# Substitutions in a nanobody designed against an archaeal VapC toxin

The target is a VapC family toxin from a type II toxin-antitoxin system of a Euryarchaeota archaeon. Its binding site combines a helical surface with nearby loops and the end of the chain. The binder is a nanobody (VHH), numbered sequentially rather than by an antibody scheme.

Target sequence: MPADPATRGLGGEPLEICIGEESQGKPRSRTRGRGLIEVLDTRFFIEHFFSSDPPVREATRNRIQELRRRKEGVVPLIVIAEFTDQACRFAGRREAEAKAEAIVESGLQIRPLDPTMAVAAGCLRCTNRHVPLADCIIATVADSLGGRVVSDDSHFKQLRGIRVSWL

Starting binder: EVQLVESGGGQVETGGSLRLSCQASGSTFDDVLFAWFRQRPGKEREFVATIDGADGSTTYGSSVKGRFTISRDNAKSTVYLQMNSLKPEDTAVYYCYARHSRKKSWGQGTQVTVSS

Structure prediction before any mutation:
């Protein structure tokens, strides 16, 4: 079979990479220590701002303080959008905007999606159709940084090769 | 779901110490947020201490900070509350608490009585 443009001479290797590489077997089940970049999912901020559960609020507050001190905390920009949407539905627009501003001003690193990560996230979604695209983007940001996702959402455990922990 | 069994309560004189234990069982100990709460006579249940599952960070209620220490031993699936310099005001039923994802679990409680 002669090579077609998709297999010869196109810039990069994007489509074949998306189609089939299962380079690892099972998702890792890990307890992670300090010194790893932590990428905070929307669920983290929902619990941080709206949980009525004191242990949860203390845990999230401490995590932000430590991640800020170590410069190891990352918020993908999409998380702010997703949080604002959910907070708006729960508590109204004014409250959602105030809390979103608190995230922006938290001292955590806000990470926008660049084209390379966007393609990788799309590929991840393509091979994991049951996982929302936003979660794939968050996971891709974490993977690109060698870090882990901080979330209680089971979708992340379904993504092979993605490190996930919670509080 | 995490199941919790407290032990180590009892009676102690003012200034004494006790160590409470909470044995956790279930399919996972990782990513579980543990805490201790207490309910003093005639009062609502109140937060005492928490230790997170990720990096072991701890936080304490203001009335116990400096006197109580929460810790966990992952190999034994056990959470501890070391209570030092006990006061009569610490008399309460102490409850172990676990949260895994969005599910909360409570132990049955262990009585601590601090006599004058």
């Amino acid at each position: 079979m002669p090579a077609d443009p998709a297999t010869r001479g196109l810039g990069g290797e994007p489509l074949e990479i998306c189609i089939g590489e299962e380079s690892q077997g099972k998702p890792r089940s890990r307890t992670r220590g300090r010194g790893l970049i932590e990428v905070l999912d929307t669920r983290f901020f929902i619990e941080h701002f709206f949980s009525s559960d004191p242990p949860v609020r203390e845990a999230t507050r401490n995590r932000i303080q430590e991640l800020r001190r170590r410069k190891e905390g990352v918020v993908p920009l999409i998380v702010i959008a997703e949080f604002t949407d959910q907070a708006c539905r729960f508590a109204g627009r004014r409250e959602a905007e105030a809390k979103a501003e608190a995230i922006v001003e938290s001292g955590l690193q806000i990470r926008p999606l660049d084209p390379t990560m966007a393609v990788a996230a799309g590929c991840l979604r393509c091979t994991n159709r049951h996982v929302p695209l936003a979660d794939c983007i968050i996971a891709t940001v974490a993977d690109s940084l060698g870090g882990r996702v901080v979330s209680d959402d089971s979708h992340f455990k379904q993504l092979r090769g993605i490190r996930v922990s919670w509080l | 779901e995490v199941q919790l069994v407290e032990s180590g309560g009892g009676q102690v004189e003012t200034g004494g110490s006790l160590r409470l234990s909470c044995q956790a069982s279930g399919s996972t100990f990782d990513d579980v947020l543990f805490a201790w709460f207490r309910q003093r006579p005639g009062k609502e249940r109140e937060f005492v201490a928490t230790i997170d599952g990720a990096d072991g960070s701890t936080t304490y209620g203001s009335s116990v900070k400096g006197r109580f220490t929460i810790s966990r031993d992952n190999a034994k699936s056990t959470v501890y509350l070391q209570m030092n310099s006990l006061k009569p005001e610490d008399t309460a039923v102490y409850y172990c608490y676990a949260r895994h994802s969005r599910k909360k679990s409570w132990g049955q409680g262990t009585q601590v009585t601090v006599s004058s």

At the start, binder L33, A35, F37, F47, T50 and Y97 gather around target P55. The binder's CDR2 loop reaches target N62, R63 and L167, while its CDR3 meets the acidic target residues E47, D53 and D152.

All structures and outcomes here come from computation, not from laboratory measurement. Each round makes substitutions in the template, the best design so far, and compares the variant with it.

## Round 1: D30E/G53S

Binder D30 has no steady target contact, and G53 forms a backbone hydrogen bond with target L167. D30E/G53S is predicted to leave the nanobody an about equally good binder. S53 keeps that bond and adds hydrogen bonding to the same backbone, with no evident benefit, while E30 stays unengaged. The template is unchanged.

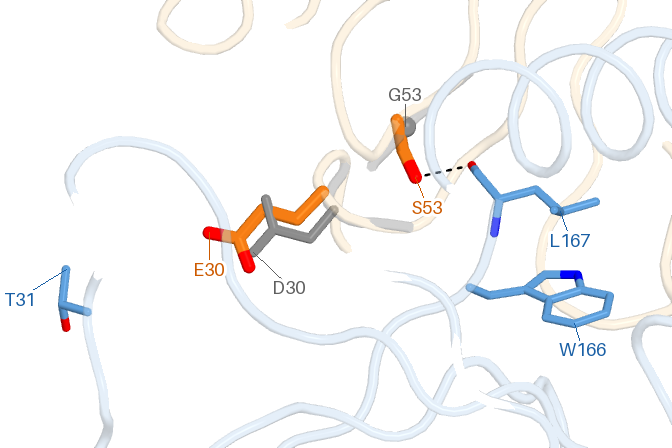
G53S and D30E with target T31, W166 and L167, showing old side chains in gray, new ones in orange and target residues in blue. Here and below, any dashes link polar atoms that lie close in one sampled model; a bond that most other predictions lack is treated as absent in the text.

## Round 2: D31E/D55E

Binder D31 grazes target K157 and S165 to L167, and D55 grazes target R63. D31E/D55E is expected to raise affinity greatly, and becomes the template.

E55 forms a salt bridge with target R70, plausibly because glutamate reaches farther than aspartate. Binder A54 gains a backbone hydrogen bond with target L167 as D52 stops packing there. E31 makes no steady contact, so position 55 is the likelier contributor, though neither substitution is tested alone.

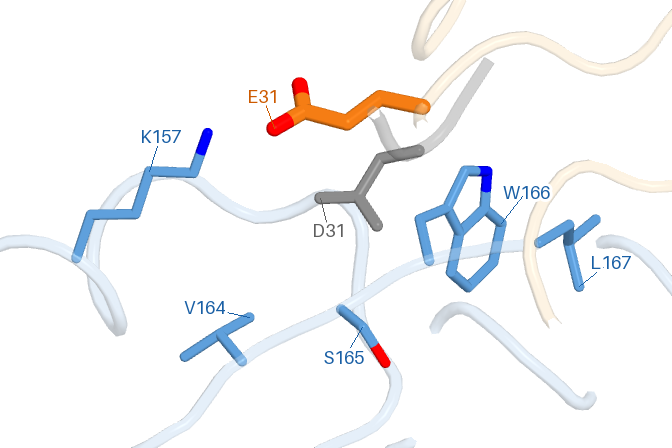
D31E with target K157, V164, S165, W166 and L167.

## Round 3: L33F/A35Y

Binder L33 rests against target P55 and V56, and A35 against P55. The L33F/A35Y variant is predicted to be a far weaker binder than the template, which stays. No reliable complex emerges. The aromatic rings may crowd a surface already fitted around the proline.

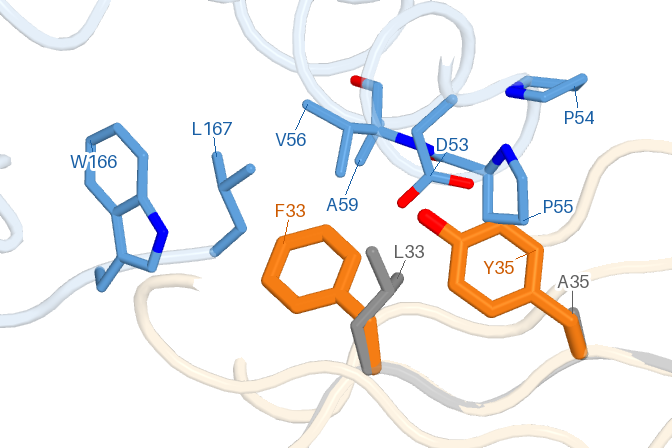
L33F and A35Y laid onto the template's pose, with target D53, P54, P55, V56 and A59.

## Round 4: A54F/Y97L

Binder A54 bonds through its backbone to target L167. Binder Y97 hydrogen-bonds to target D53 and lies against both it and P55. Variant A54F/Y97L behaves in the model as a severely compromised binder and is dropped. Its placement is uncertain. Leucine lacks tyrosine's hydrogen-bonding hydroxyl, but the bulk of F54 could also be responsible.

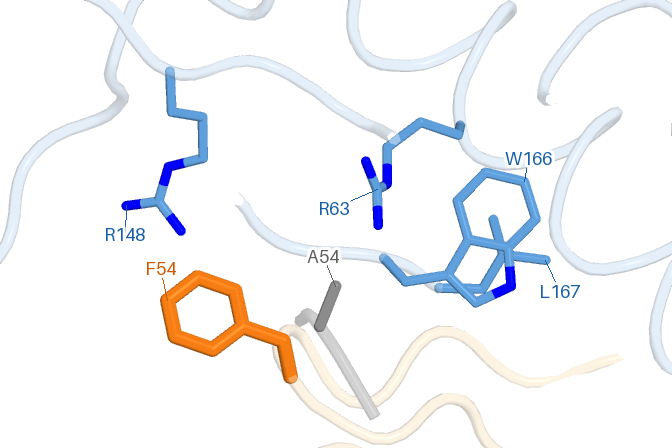
A54F laid onto the template's pose, with target R63, R148, W166 and L167.

## Round 5: G53D/R99S

Binder G53 bonds to the backbone of target L167. Binder R99 forms salt bridges with target E47 and D53 and touches V56, despite the like charge of target R43 nearby. The variant is predicted to bind far less tightly, so the template stands. The model cannot place it confidently. Serine has neither arginine's charge nor its reach, and the new binder aspartate may also be unwelcome.

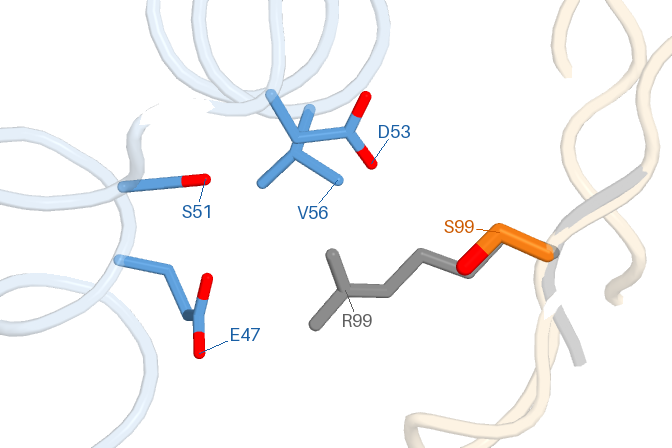
R99S laid onto the template's pose, with target E47, S51, D53 and V56.

## Round 6: R99H/S101K

Binder R99 pairs with target E47 and D53, while S101 only brushes target D152 and W166. R99H/S101K leaves a much weaker predicted binder and is discarded. No dependable arrangement is found. Histidine is shorter and mostly uncharged, and a lysine farther along the loop apparently cannot compensate.

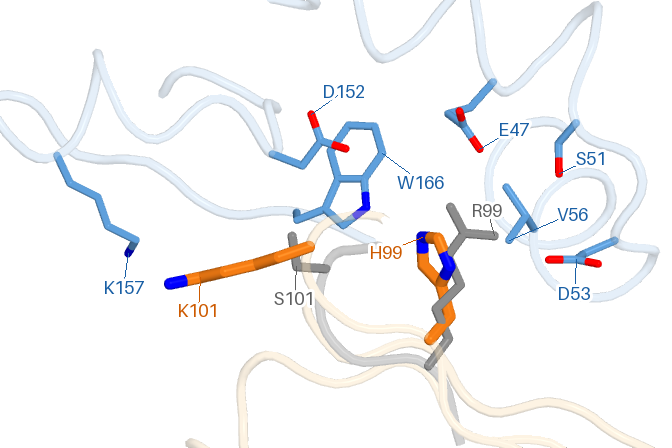
R99H and S101K with target E47, D53, V56, D152 and W166.

## Round 7: A54V/S101Q

Binder A54 holds target L167 through its backbone, and S101 lightly touches target D152 and W166. A54V/S101Q is expected to raise affinity, and becomes the template.

V54 keeps the backbone bond and now packs against target R63 and L167, while Q101 settles against target D152. Both larger side chains seem to fill unused space, and either could supply the gain.

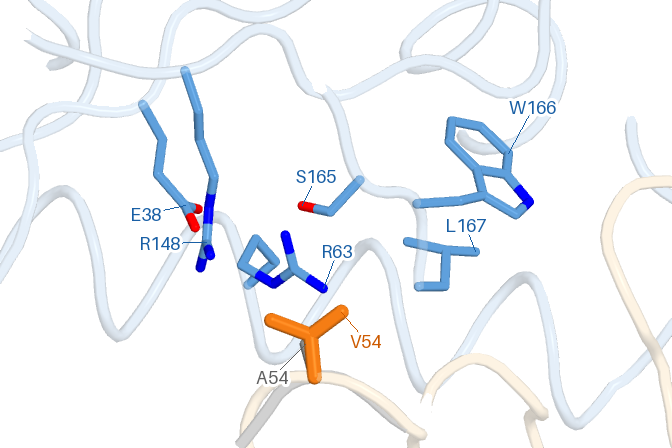
A54V with target E38, R63, R148, W166 and L167.

## Round 8: T58A/Q101T

Binder T58 skims target N62, and Q101 lies against target D152. The T58A/Q101T variant is a weaker predicted binder than the template and is not kept. A58 and T101 touch the same partners as before, so the contacts do not explain the loss.

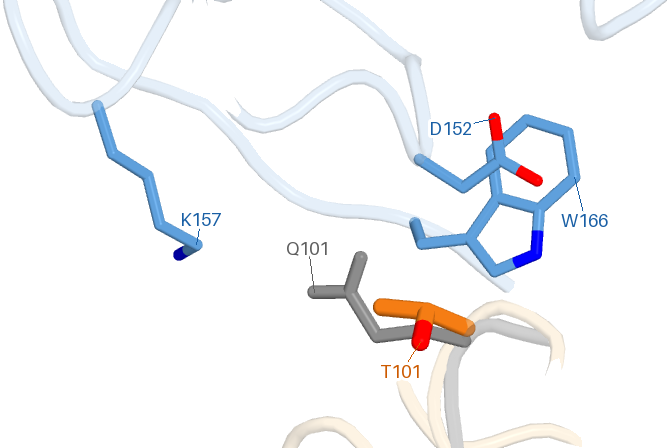
Q101T with target D152, K157 and W166.

## Round 9: T59I/R102N

Binder T59 rests on target E58 and hydrogen-bonds to N62. Binder R102 forms a salt bridge with target D152 and lies against the like-charged R43. Variant T59I/R102N behaves as a badly compromised binder in the prediction, and the template remains. With no trustworthy structure, the cause is inferred: isoleucine removes a hydroxyl, asparagine removes a charge, and either loss could matter.

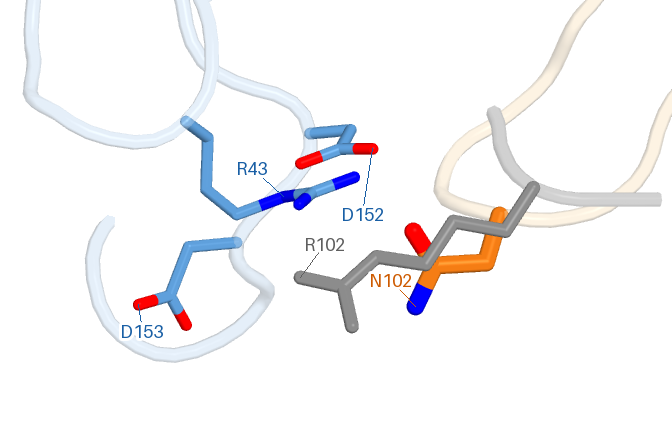
R102N with target R43, D152 and D153.

## Round 10: Y97L/R99Y

Binder Y97 and R99 both engage target D53, with R99 also reaching E47. The variant is expected to bind far less tightly and is set aside. The model settles on no convincing complex, probably because the pair strips both a hydrogen-bond donor and a positive charge from this acidic patch.

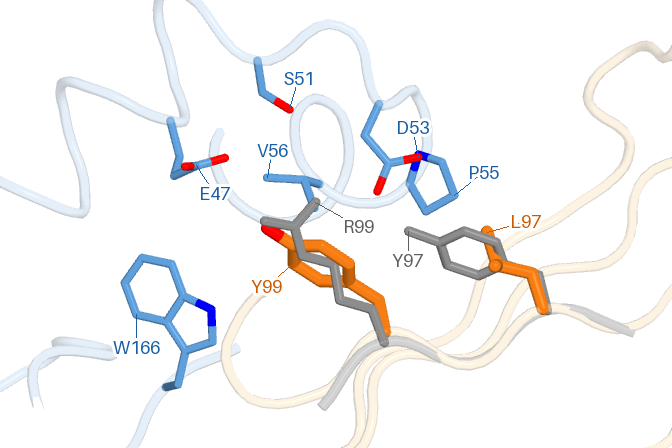
R99Y and Y97L laid onto the template's pose, with target E47, D53, P55 and V56.

## Round 11: D52S/G53A

Binder D52 now only grazes target A59 and L167, and G53 bonds to the L167 backbone. D52S/G53A leaves a stronger predicted binder, which becomes the template.

S52 still brushes target L167 and A53 keeps the backbone bond, so the contacts offer no clear explanation. Alanine may stiffen the loop, or removing an unpaired charge may help.

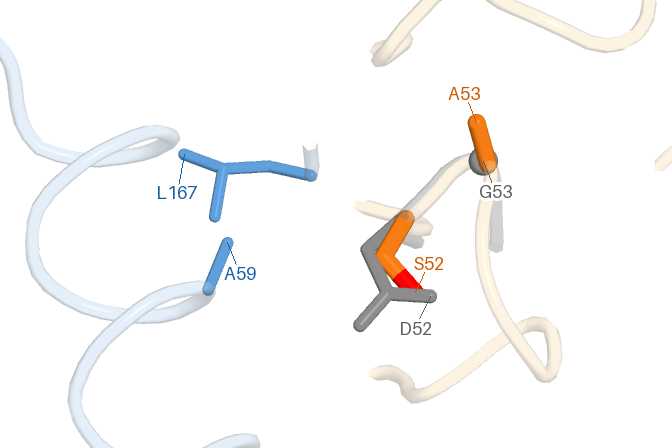
G53A and D52S with target A59 and L167.

## Round 12: A35P/R99K

Binder A35 sits against target P55, and R99 bridges target E47 and D53. A35P/R99K is expected to lower affinity sharply and is not adopted. The binding mode is unresolved. Lysine keeps the charge but lacks arginine's broad hydrogen-bonding group; however, proline could disrupt the binder's strand and account for the loss itself.

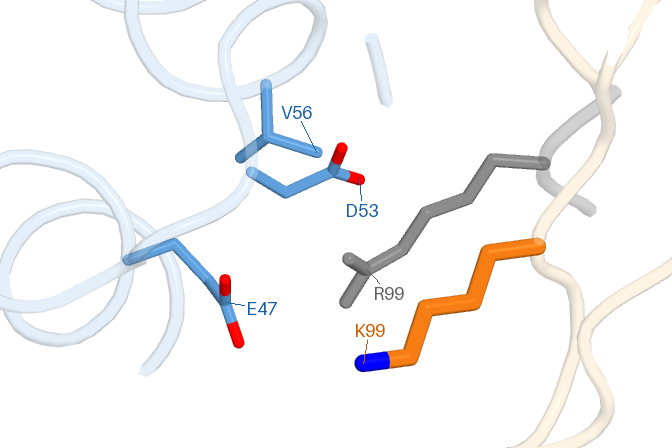
R99K laid onto the template's pose, with target E47, D53 and V56.

## Round 13: T58D/Y97T

Binder T58 brushes target N62, while Y97 hydrogen-bonds to target D53 and covers P55. The T58D/Y97T variant is modelled as a far weaker binder than the template, which is retained.

Neither new residue holds a steady contact, and binder A53 and V54 lose their grip on target L167. Binder L33 gains target A59, and binder K104 pairs with target D53, without making up the loss. Removing the tyrosine may let the whole binder shift, though D58 could contribute.

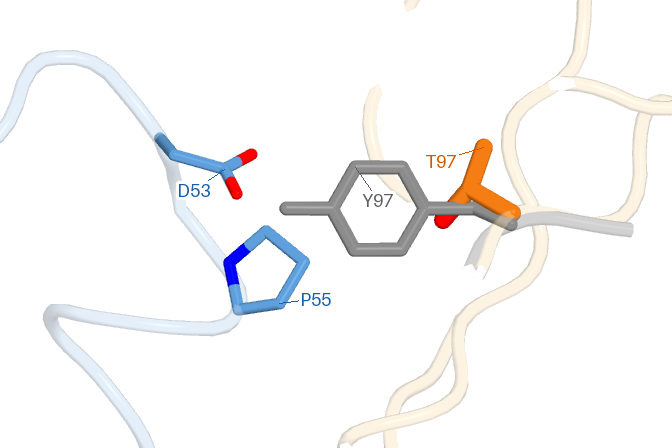
Y97T with target D53 and P55.

## Round 14: T59Q/Q101N

Binder T59 touches target E58 and hydrogen-bonds to N62, and Q101 rests on target D152. Variant T59Q/Q101N behaves as a compromised binder in the model, so the template stays.

Q59 keeps target E58, which binder F47 now also touches, but loses the bond to N62. N101 still meets target D152. The missing bond is a plausible cause, although shortening residue 101 may also count.

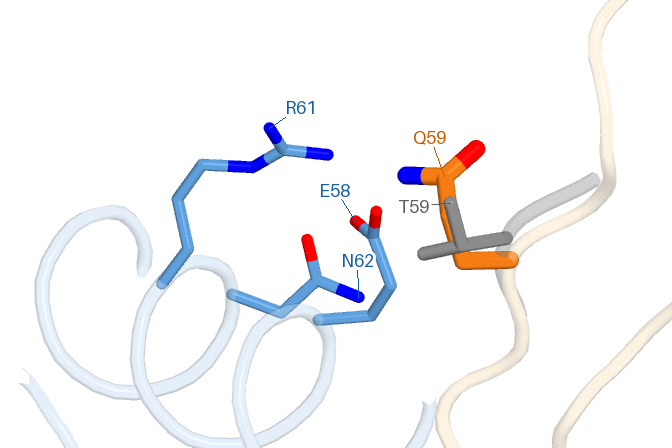
T59Q with target E58, R61 and N62.

## Round 15: L33Q/R99Y

Binder L33 covers target P55 and V56, and R99 pairs with target E47 and D53. The variant is predicted to bind much less tightly and is dropped. Its position on the target is unclear. A polar glutamine probably suits the nonpolar patch poorly, and tyrosine cannot form salt bridges.

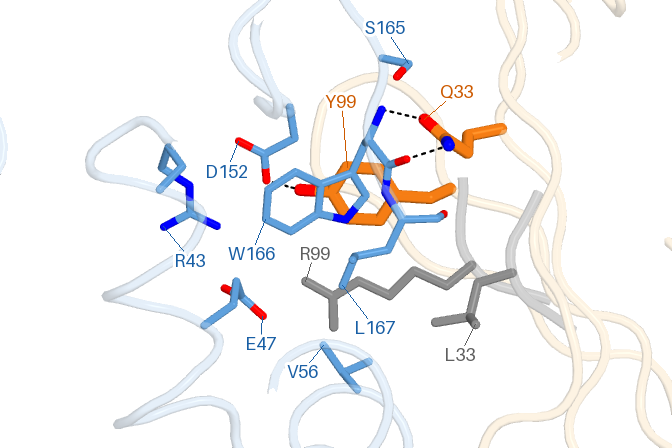
R99Y and L33Q with target R43, E47, V56, W166 and L167.

## Round 16: E55D/T58A

Binder E55 forms a salt bridge with target R70 near the like-charged E66, and T58 skims target N62. E55D/T58A leaves a weaker predicted binder, and the template is kept.

Neither new residue makes steady contact. Binder V54 and T59 lose their hydrogen bonds to target L167 and N62, while binder S52 and S57 pick up those respective partners and F47 meets target E58. The loss fits a need for glutamate's reach, but T58A also accompanies the decline in round 8.

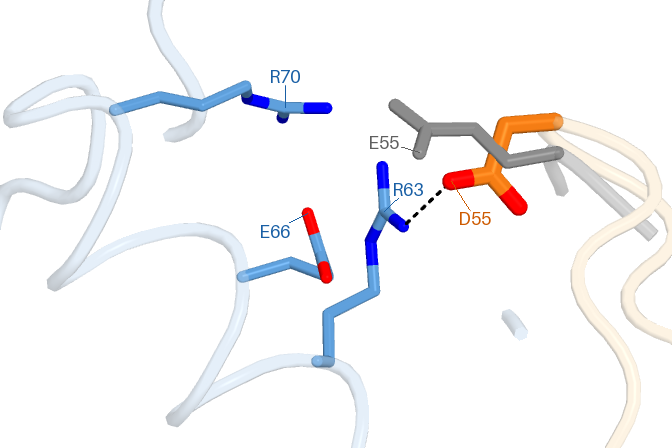
E55D with target R63, E66 and R70.

## Round 17: A35N/T59S

Binder A35 touches target P55, and T59 engages target E58 and N62. A35N/T59S is expected to lower affinity greatly and is not carried forward. No credible complex results. Serine keeps a hydroxyl, so suspicion falls more on the larger, polar asparagine beside the proline, though the effects cannot be separated.

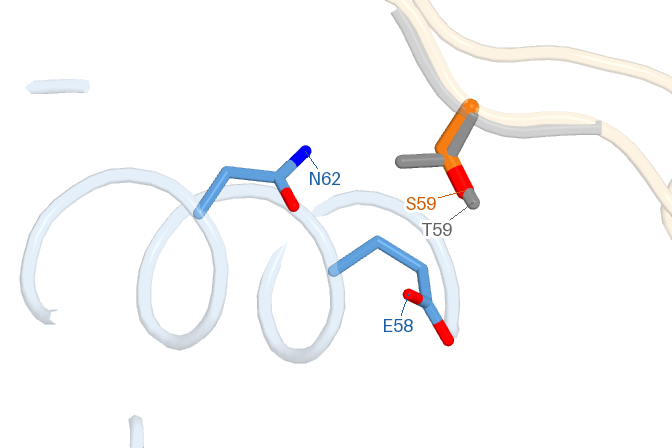
T59S laid onto the template's pose, with target E58 and N62.

## Round 18: S52Y/R99S

Binder S52 lightly touches target L167, and R99 bridges target E47 and D53. The S52Y/R99S variant is a far weaker predicted binder than the template, which stands. It cannot be positioned reliably. Loss of the arginine is again a likely cause, and tyrosine may also crowd CDR2.

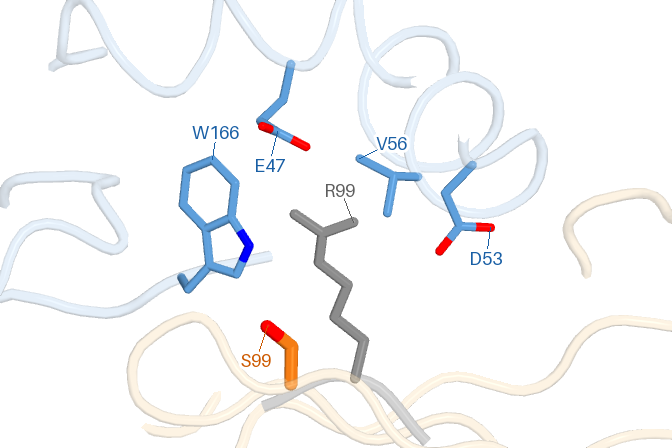
R99S with target E47, D53, V56 and W166.

## The design with D31E/D52S/G53A/A54V/D55E/S101Q

The best design carries the substitutions from rounds 2, 7 and 11 and is predicted to bind far better than the start. In its confidently modelled interface, binder E31 also forms a salt bridge with target K157, a contact not seen when it was introduced.

Final binder: EVQLVESGGGQVETGGSLRLSCQASGSTFDEVLFAWFRQRPGKEREFVATISAVEGSTTYGSSVKGRFTISRDNAKSTVYLQMNSLKPEDTAVYYCYARHQRKKSWGQGTQVTVSS

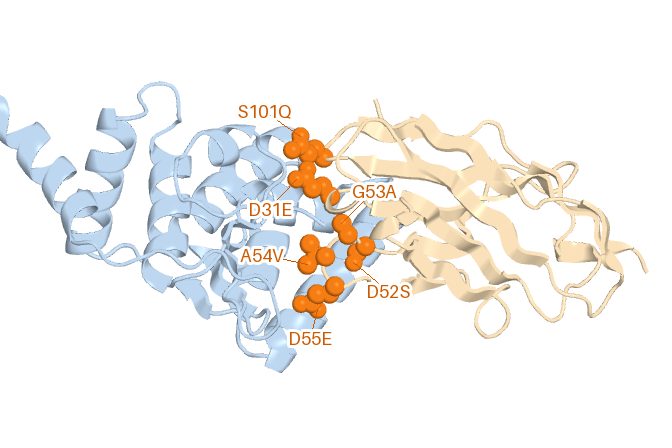
The final complex, with the target in pale blue, the binder in pale orange and side chains that differ from the start as orange spheres.

## What the target wants from a binder

The predictions favor a close, largely nonpolar fit around target P55, supplied by binder L33, A35, F37, F47, T50 and Y97. Beside it, they favor Y97 and R99 for target D53 and E47, with Q101 and R102 for target D152. Every variant replacing Y97 or R99 fares far worse, although each carries a second substitution.

In CDR2, the favored arrangement has small residues at binder positions 52 and 53, valine at 54, and backbone hydrogen bonds to target L167. Binder E55 reaches target R70 and T59 bonds to target N62, while E31 in CDR1 can meet target K157.

The predictions argue against bulky or polar replacements at binder 33 and 35, proline at 35, shorter side chains at 55 and 101, and replacing T58 or T59. Above all, they favor keeping the contacts at target P55 and its neighboring acids intact while making modest adjustments around them.